Scientist: A proline in the target's proline-rich tail stands out at this site, just beyond a short helix. The target is a MarR family protein from Actinomycetota, and the binder is a nanobody.

Target sequence: MWTFLTNHAHVLLAIAGEPTSRLRDVAASVGITERAAQAIVADLEAAGYLRRSRVGRRNEYTINPSGQFRHPVESGHQIGELLALFSDPPPPEPATPSPPAPTRRDTAT

Starting nanobody: QLQLVESGGGLVQAGGSMRLSCAASRNIIFHYMGWHRQAPGKQRELVAKIIFNIIIYADSVKGRFTISRDNTKNTVYLQMNSLKVEDTAVYYCAAVELLYGDSYWGQGTQVTVSS

The predicted pose of the binder on its target:
């Protein structure tokens, strides 16, 4: 059975949903082998759609949402648009009412 | 840190029009931008949201309200037409990051529709 999106798109979407995913979990969610998922991640990184970095003992993925689609039919669009199609974020938390918690750290995290 | 400042609220007669603006302190290209409202005694509810060319409206405002954005000005607008008394509320601008989910609210602007 064919699908509208390639496995490159499926892997990208899986990683966007959980940027600290293990490669095994990405492969399972897409329904491909771990070796195939590794090859796809390498392709995405080489093309500049994502970057791997190590945070503690795990890889963390950083996605470049401004990356351009590669096929001429898709010209003029960024992959952030693909990510947005399949996202449904929860409503933002309302501003904290006056006066909640006391203790303060000065640094942003 | 993303700061959001609403403007354009006030008093308007039923049937009238009003445009709200939300100025963002940084680039909003990769944010879900939205308008929410809270009438007295009610929970805050989504009015409209936009990211890229994806737009969603609450059923109660469809056909009367239009959300738009100008990324070069880091600004989101809500054009409100055919206003009804039940549209009276504090209107809040909200932003949610596409990738990291961090979210931000503005201070709110009062819209009062009189009959």
């Amino acid at each position: 059975m064919w699908t509208f999106l390639t496995n490159h798109a499926h892997v990208l979407l899986a990683i966007a949903g959980e940027p600290t995913s293990r490669l095994r979990d990405v492969a399972a969610s897409v329904g491909i082998t771990e070796r195939a998922a590794q090859a796809i991640v390498a392709d995405l990184e080489a093309a500049g759609y994502l970057r791997r970095s190590r945070v503690g003992r795990r890889n963390e993925y950083t996605i470049n949402p401004s990356g351009q689609f590669r096929h001429p039919v898709e010209s003029g669009h960024q992959i952030g648009e693909l990510l947005a199609l399949f996202s449904d974020p929860p409503p933002p938390e309302p501003a904290t009412p006056s006066p909640p918690a006391p203790t303060r750290r000065d640094t942003a995290t | 840190q993303l700061q959001l400042v609403e403007s354009g609220g006030g008093l308007v007669q039923a049937g009238g029009s009003m445009r709200l603006s939300c100025a963002a302190s940084r680039n909003i290209i990769f944010h879900y931008m939205g308008w929410h409202r809270q009438a007295p005694g009610k929970q805050r509810e989504l009015v409209a949201k936009i990211i890229f060319n994806i737009i969603i409206y609450a059923d109660s405002v469809k056909g009367r309200f239009t959300i738009s954005r100008d990324n070069t000005k880091n600004t989101v607008y809500l054009q409100m037409n055919s206003l009804k008394v039940e549209d009276t509320a504090v209107y809040y601008c909200a932003a949610v990051e596409l990738l990291y989910g961090d979210s931000y609210w503005g201070q709110g602007t009062q819209v009062t529709v009189s009959s």

Colleague: That is the target's Pro89, numbering each chain sequentially, with no antibody scheme. All structures and binding changes here are computational predictions rather than observations.

Scientist: The starting nanobody is our incumbent. What happens with Ile56Asn in its CDR2 loop and Glu97Asp in CDR3?

Colleague: Neither original residue has a steady target contact. Computed binding goes down sharply, and the variant has no reliable pose. The contacts don't explain this.

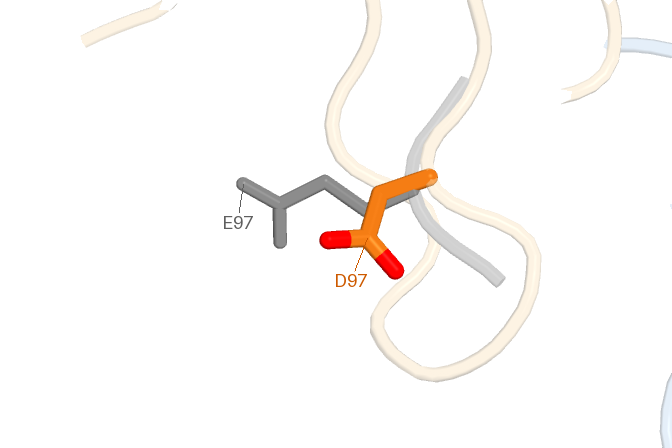
Glu97Asp, with no target residue near enough to draw; close-ups show old side chains in gray, new ones in orange and target residues in blue. These views use one predicted model apiece and draw its polar contacts as dashes; the description keeps to bonds found in a majority of the models.

Scientist: What about Tyr32Ile in CDR1, with Ile51Val and Phe52Gln in CDR2?

Colleague: Tyr32 hydrogen-bonds to the target's Ser87 and rests against Pro89. On the target helix, Ile51 meets Ala84, while Phe52 covers Gly80, Glu81 and Ala84. Predicted binding goes far down, leaving no dependable placement. Losing both rings may remove flat surfaces that suit proline and small helix residues.

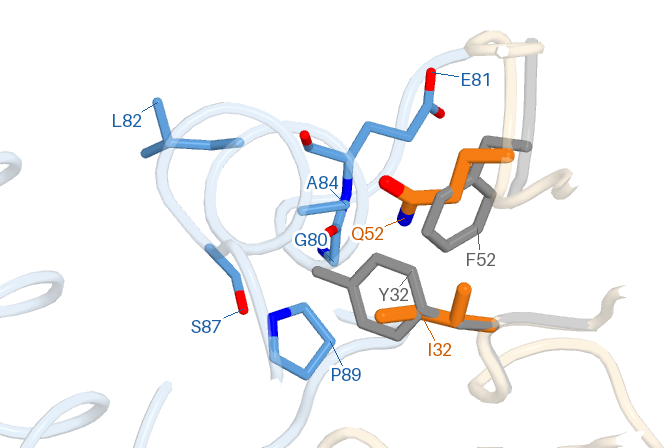
Phe52Gln and Tyr32Ile, overlaid on the incumbent's pose, with target Gly80, Ala84, Ser87 and Pro89.

Scientist: And Phe30Val, Tyr32Glu and Leu99Met?

Colleague: Besides Tyr32's contacts, this involves Phe30, lying against the target's Pro65 and Ser66, and Leu99, against its Ile63 and Pro65. Computed binding goes down steeply. The pose is uncertain, but a smaller side chain and a new charge could both weaken packing against prolines.

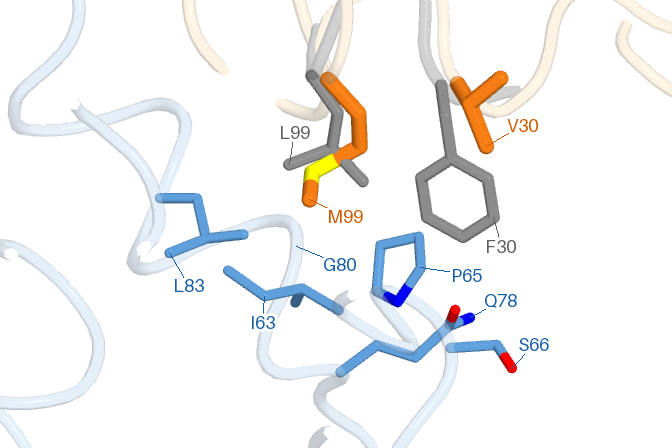
Leu99Met and Phe30Val, overlaid on the incumbent's pose, with target Ile63, Pro65 and Ser66.

Scientist: How do Phe52His and Leu99Ile fare?

Colleague: Phe52 sits on the target helix, and Leu99 on target Ile63 and Pro65. Modelled binding goes down a long way, with no convincing pose. Histidine's polarity or isoleucine's different branching might be responsible.

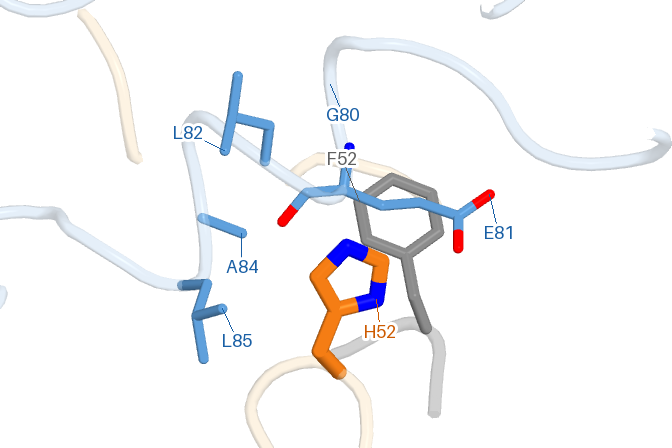
Phe52His beside target Gly80, Glu81 and Ala84.

Scientist: Suppose we combine Tyr32Glu, Phe52Leu and Ser103Gln.

Colleague: The rings meet the target's tail and helix respectively, and Ser103 touches its Pro92. Computed binding goes down heavily. No clear arrangement emerges; lost aromatic packing is a plausible cause.

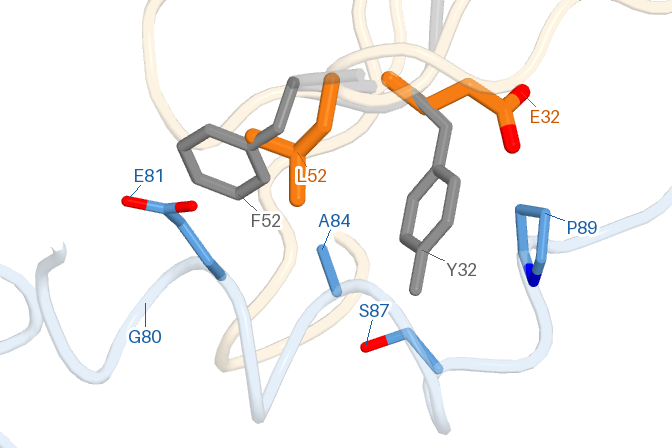
Phe52Leu and Tyr32Glu with target Gly80, Ala84, Ser87 and Pro89.

Scientist: What of Phe30Trp with Lys49Val?

Colleague: Phe30 contacts target Pro65 and Ser66, and Lys49 in CDR2 forms a salt bridge with target Asp88. The pair sends predicted binding far down, without a trustworthy pose. Either the added bulk or the lost charge could matter.

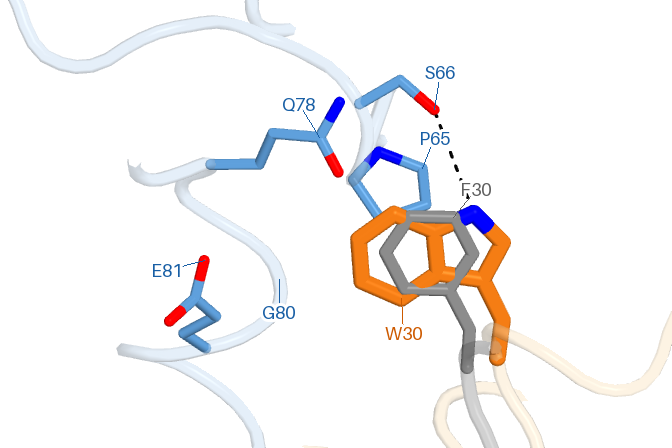
Phe30Trp near target Pro65, Ser66 and Gln78.

Scientist: And Tyr32His with Leu99Tyr?

Colleague: Tyr32 engages the target's Ser87 and Pro89, and Leu99 its Ile63 and Pro65. Computed binding goes down sharply, and placement is unresolved. Histidine may cover too little, or tyrosine may crowd leucine's spot.

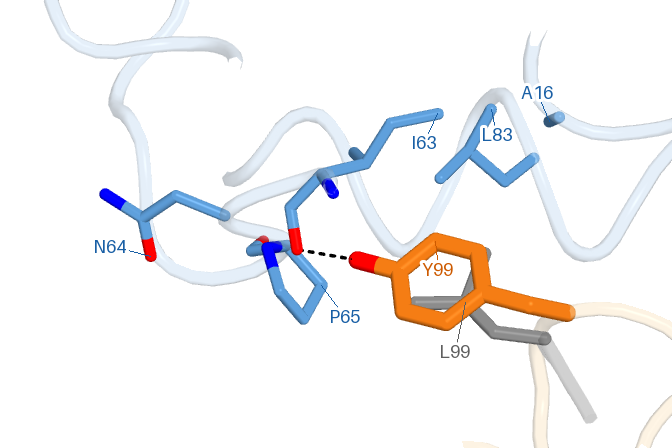
Leu99Tyr among target Ala16, Ile63, Pro65 and Leu83.

Scientist: What do Phe52Leu, Ile56Tyr and Val96Thr do?

Colleague: Phe52 covers the target helix, Ile56 has no steady partner, and Val96 in CDR3 touches target Pro89 and Pro92. Modelled binding goes far down. Without a reliable pose, I can only suspect the missing ring or a hydroxyl brought against the prolines.

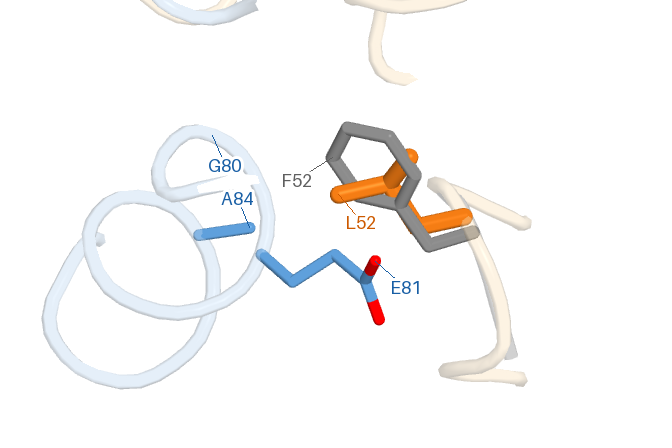
Phe52Leu, overlaid on the incumbent's pose, with target Gly80, Glu81 and Ala84.

Scientist: How about Tyr32Ile and Tyr100His?

Colleague: Tyr32 meets target Ser87 and Pro89, while Tyr100 only grazes target Thr62. Computed binding goes down greatly, with no settled pose. Isoleucine's side chain cannot hydrogen-bond, which may contribute.

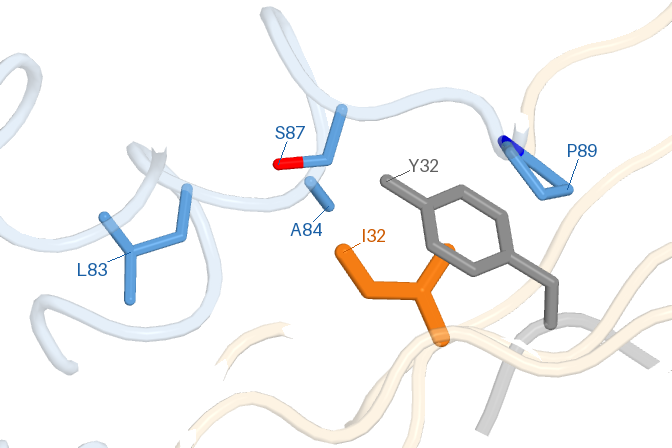
Tyr32Ile near target Ala84, Ser87 and Pro89.

Scientist: And Ile29Glu with Tyr32Trp, both in CDR1?

Colleague: Ile29 has no steady partner, and Tyr32 has target Ser87 and Pro89. Computed binding goes up, making this variant the incumbent. Glu29 hydrogen-bonds to target Gln78, which the binder's Phe30 now also touches. Trp32 keeps both of tyrosine's interactions, as befits a broad ring with a hydrogen-bond donor. The new polar link, the larger ring or both could explain the gain.

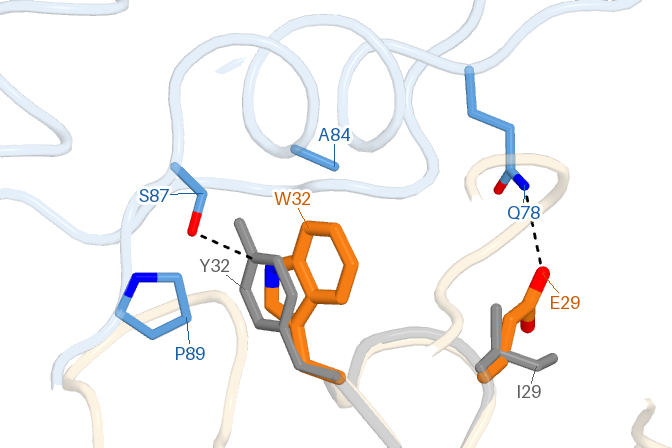
Tyr32Trp and Ile29Glu with target Gln78, Ser87 and Pro89.

Scientist: From there, what about Phe52His, Val96Tyr and Leu98Met?

Colleague: Phe52 lies on the target helix and Val96 on the tail prolines, while Leu98 nestles against target Gly80, Leu83 and Ala84. Predicted binding goes down steeply, and no pose is dependable. Altering Phe52 and Leu98 together may spoil the fit around the helix.

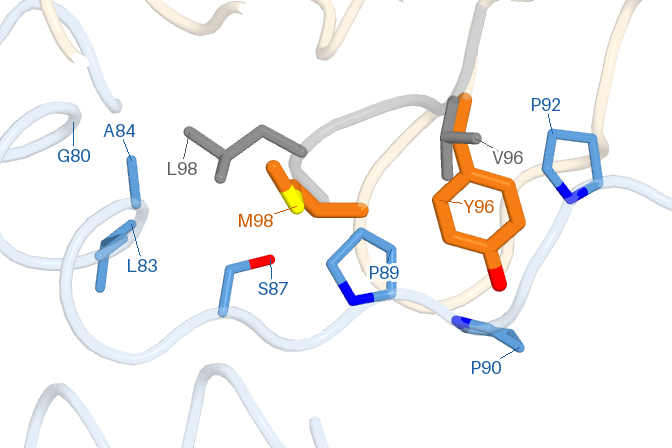
Leu98Met and Val96Tyr, overlaid on the incumbent's pose, with target Leu83, Ala84, Pro89 and Pro92.

Scientist: What happens with Glu29Ser and Ile51Met?

Colleague: Glu29 bonds to the target's Gln78, and Ile51 presses on its Ala84. Computed binding goes down. The pose shifts: Ser29 has no steady partner, Met51 only brushes Ala84, and the binder's Ile54 loses target Leu85. Serine may be too short, and flexible methionine may fit less snugly.

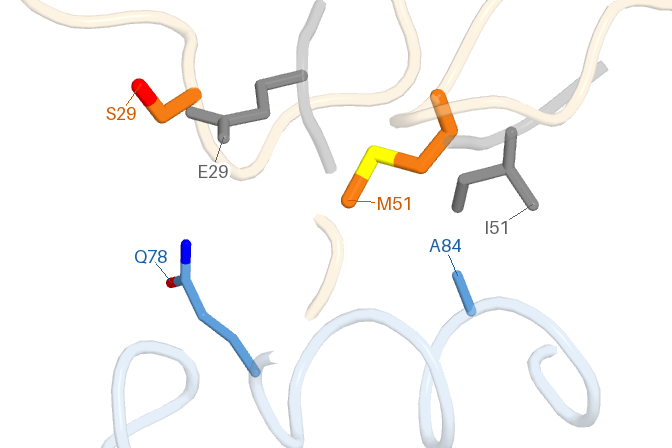
Ile51Met and Glu29Ser with target Gln78 and Ala84.

Scientist: And Ile54Leu, Ala94Trp and Val96Trp?

Colleague: Ile54 in CDR2 touches target Ala84 and Leu85. In CDR3, Ala94 meets target Pro92, and Val96 both Pro89 and Pro92. Modelled binding goes up, and all three swaps join the incumbent.

In a shifted pose, Leu54 keeps the same partners, Trp94 lies against Pro89, and Trp96 spans target Ser87, Pro89 and Pro90. The binder's Leu99 gains target Leu83, while its Ser103 leaves Pro92. Aromatic faces pack well against proline rings, a likely reason, though no swap is tested alone.

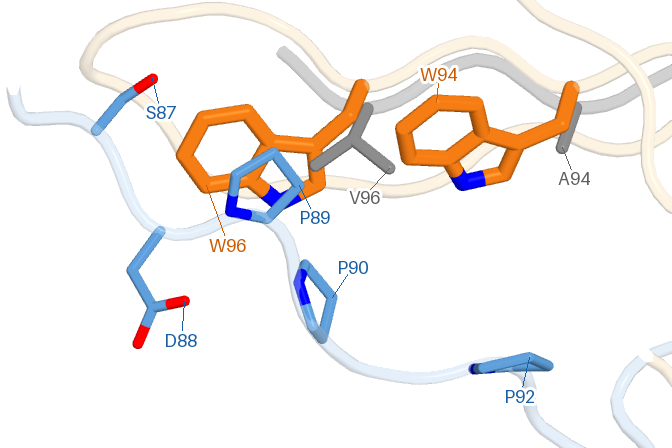
Val96Trp and Ala94Trp beside target Ser87, Pro89, Pro90 and Pro92.

Scientist: How does that incumbent take Phe52Tyr and Trp94Met?

Colleague: Phe52 covers the target's Gly80, Glu81 and Ala84, and Trp94 its Pro89. These swaps bring computed binding down. Tyr52 retains the helix contacts, but Met94 has no steady partner, and the binder's Phe30 loses target Gln78. Lost proline packing seems a likely cause, although the added hydroxyl may also cost something.

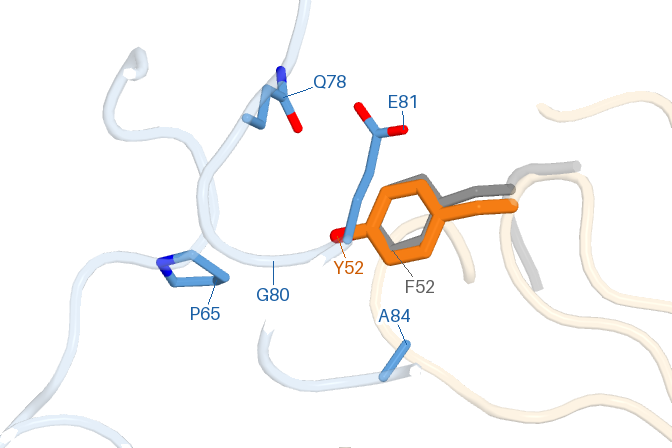
Phe52Tyr with target Gln78, Gly80, Glu81 and Ala84.

Scientist: What about Glu29Ile and Trp94Ala?

Colleague: These restore starting residues in place of the partners of target Gln78 and Pro89. Predicted binding goes down sharply. Neither replacement holds a steady contact, and Phe30 again parts from Gln78. That suggests Glu29, Trp94 or both contribute substantially.

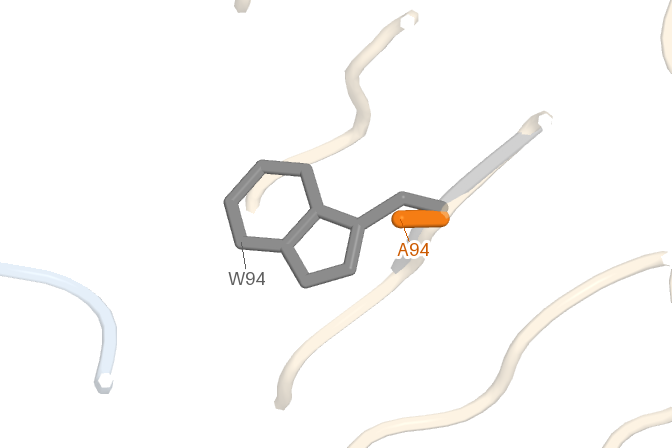
Trp94Ala, with the incumbent overlaid on the variant's pose and no target residue near enough to draw.

Scientist: And Glu29Thr, Phe52Leu and Leu54Trp?

Colleague: Glu29 bonds to target Gln78, while Phe52 and Leu54 share the target helix. Computed binding goes far down, with no credible pose. Shorter reach at 29, a lost ring at 52 or crowding at 54 could each play a part.

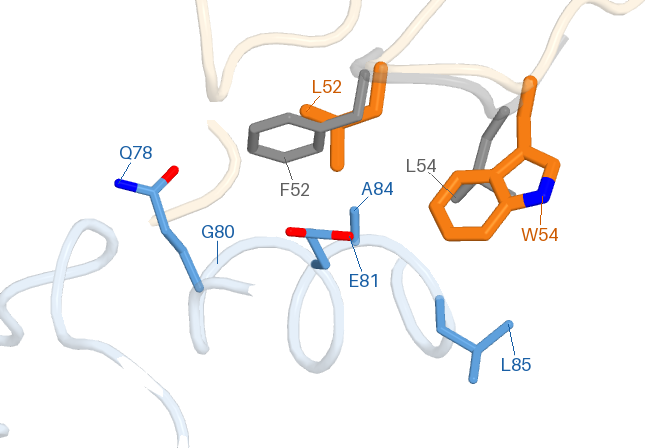
Phe52Leu and Leu54Trp near target Gly80, Glu81, Ala84 and Leu85.

Scientist: What comes of Trp32Met, Trp96Ala and Leu99Tyr?

Colleague: Both tryptophans meet the target's Ser87 and Pro89, with Trp96 also on Pro90. Leu99 sits among target Ala16, Ile63, Pro65 and Leu83. Modelled binding goes down heavily and placement is uncertain, perhaps because much of the surface holding the tail is gone.

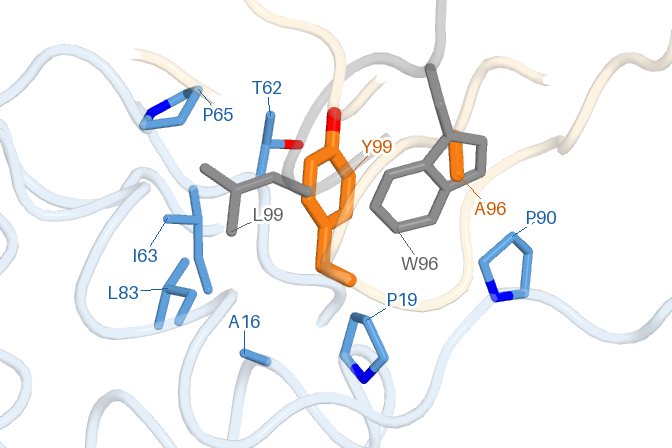
Leu99Tyr and Trp96Ala with target Ala16, Ile63, Pro65, Leu83 and Pro90.

Scientist: And Ile56Glu with Tyr100Asn?

Colleague: Ile56 lacks a steady partner, and Tyr100 just skims target Thr62. Computed binding goes up, so this variant becomes the incumbent. Neither new residue makes a steady target contact, and the binder's Leu99 loses target Leu83. Polar side chains may suit these positions, but the contacts don't account for the gain.

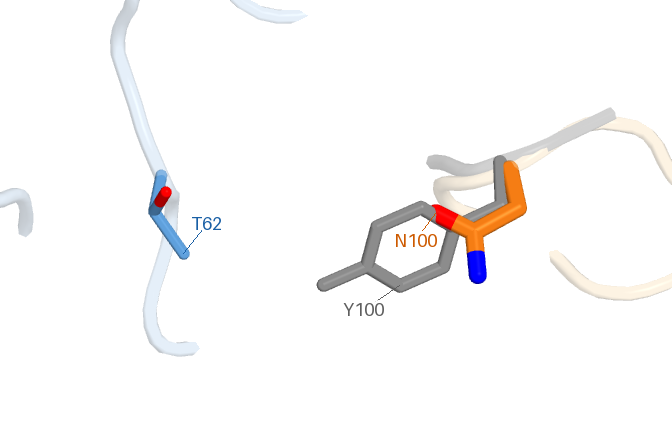
Tyr100Asn near target Thr62.

Scientist: Which design is best overall?

Colleague: This incumbent, carrying Ile29Glu, Tyr32Trp, Ile54Leu, Ile56Glu, Ala94Trp, Val96Trp and Tyr100Asn. Its computed binding is far above the start's, and its interface is predicted with confidence.

Final sequence: QLQLVESGGGLVQAGGSMRLSCAASRNIEFHWMGWHRQAPGKQRELVAKIIFNLIEYADSVKGRFTISRDNTKNTVYLQMNSLKVEDTAVYYCWAWELLNGDSYWGQGTQVTVSS

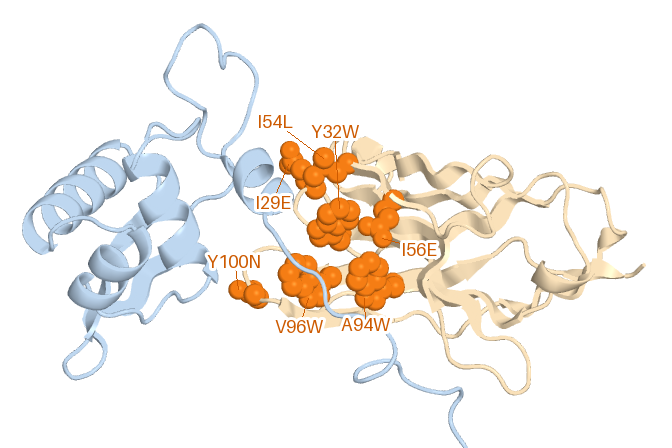
The whole final complex, with the target pale blue, the binder pale orange and side chains that differ from the start as orange spheres.

Scientist: So what does this target want from a binder?

Colleague: The predictions favor broad aromatic faces around the target's Pro89: tryptophans at binder positions 32, 94 and 96, with Trp32 also hydrogen-bonding to target Ser87. They favor nonpolar cover for the target helix around Ala84, supplied by the binder's Ile51, Phe52, Leu54 and Leu98. The binder's Phe30 and Leu99 hold the patch around target Pro65, and its Glu29 reaches target Gln78. Binder positions 56 and 100 can be polar.

They disfavor variants that put smaller side chains at binder position 32, strip the tryptophan from 94 or 96, or replace Phe52 or Leu99, even with similar residues. Since every variant combines swaps, these preferences are firmer for the combinations than for any single position.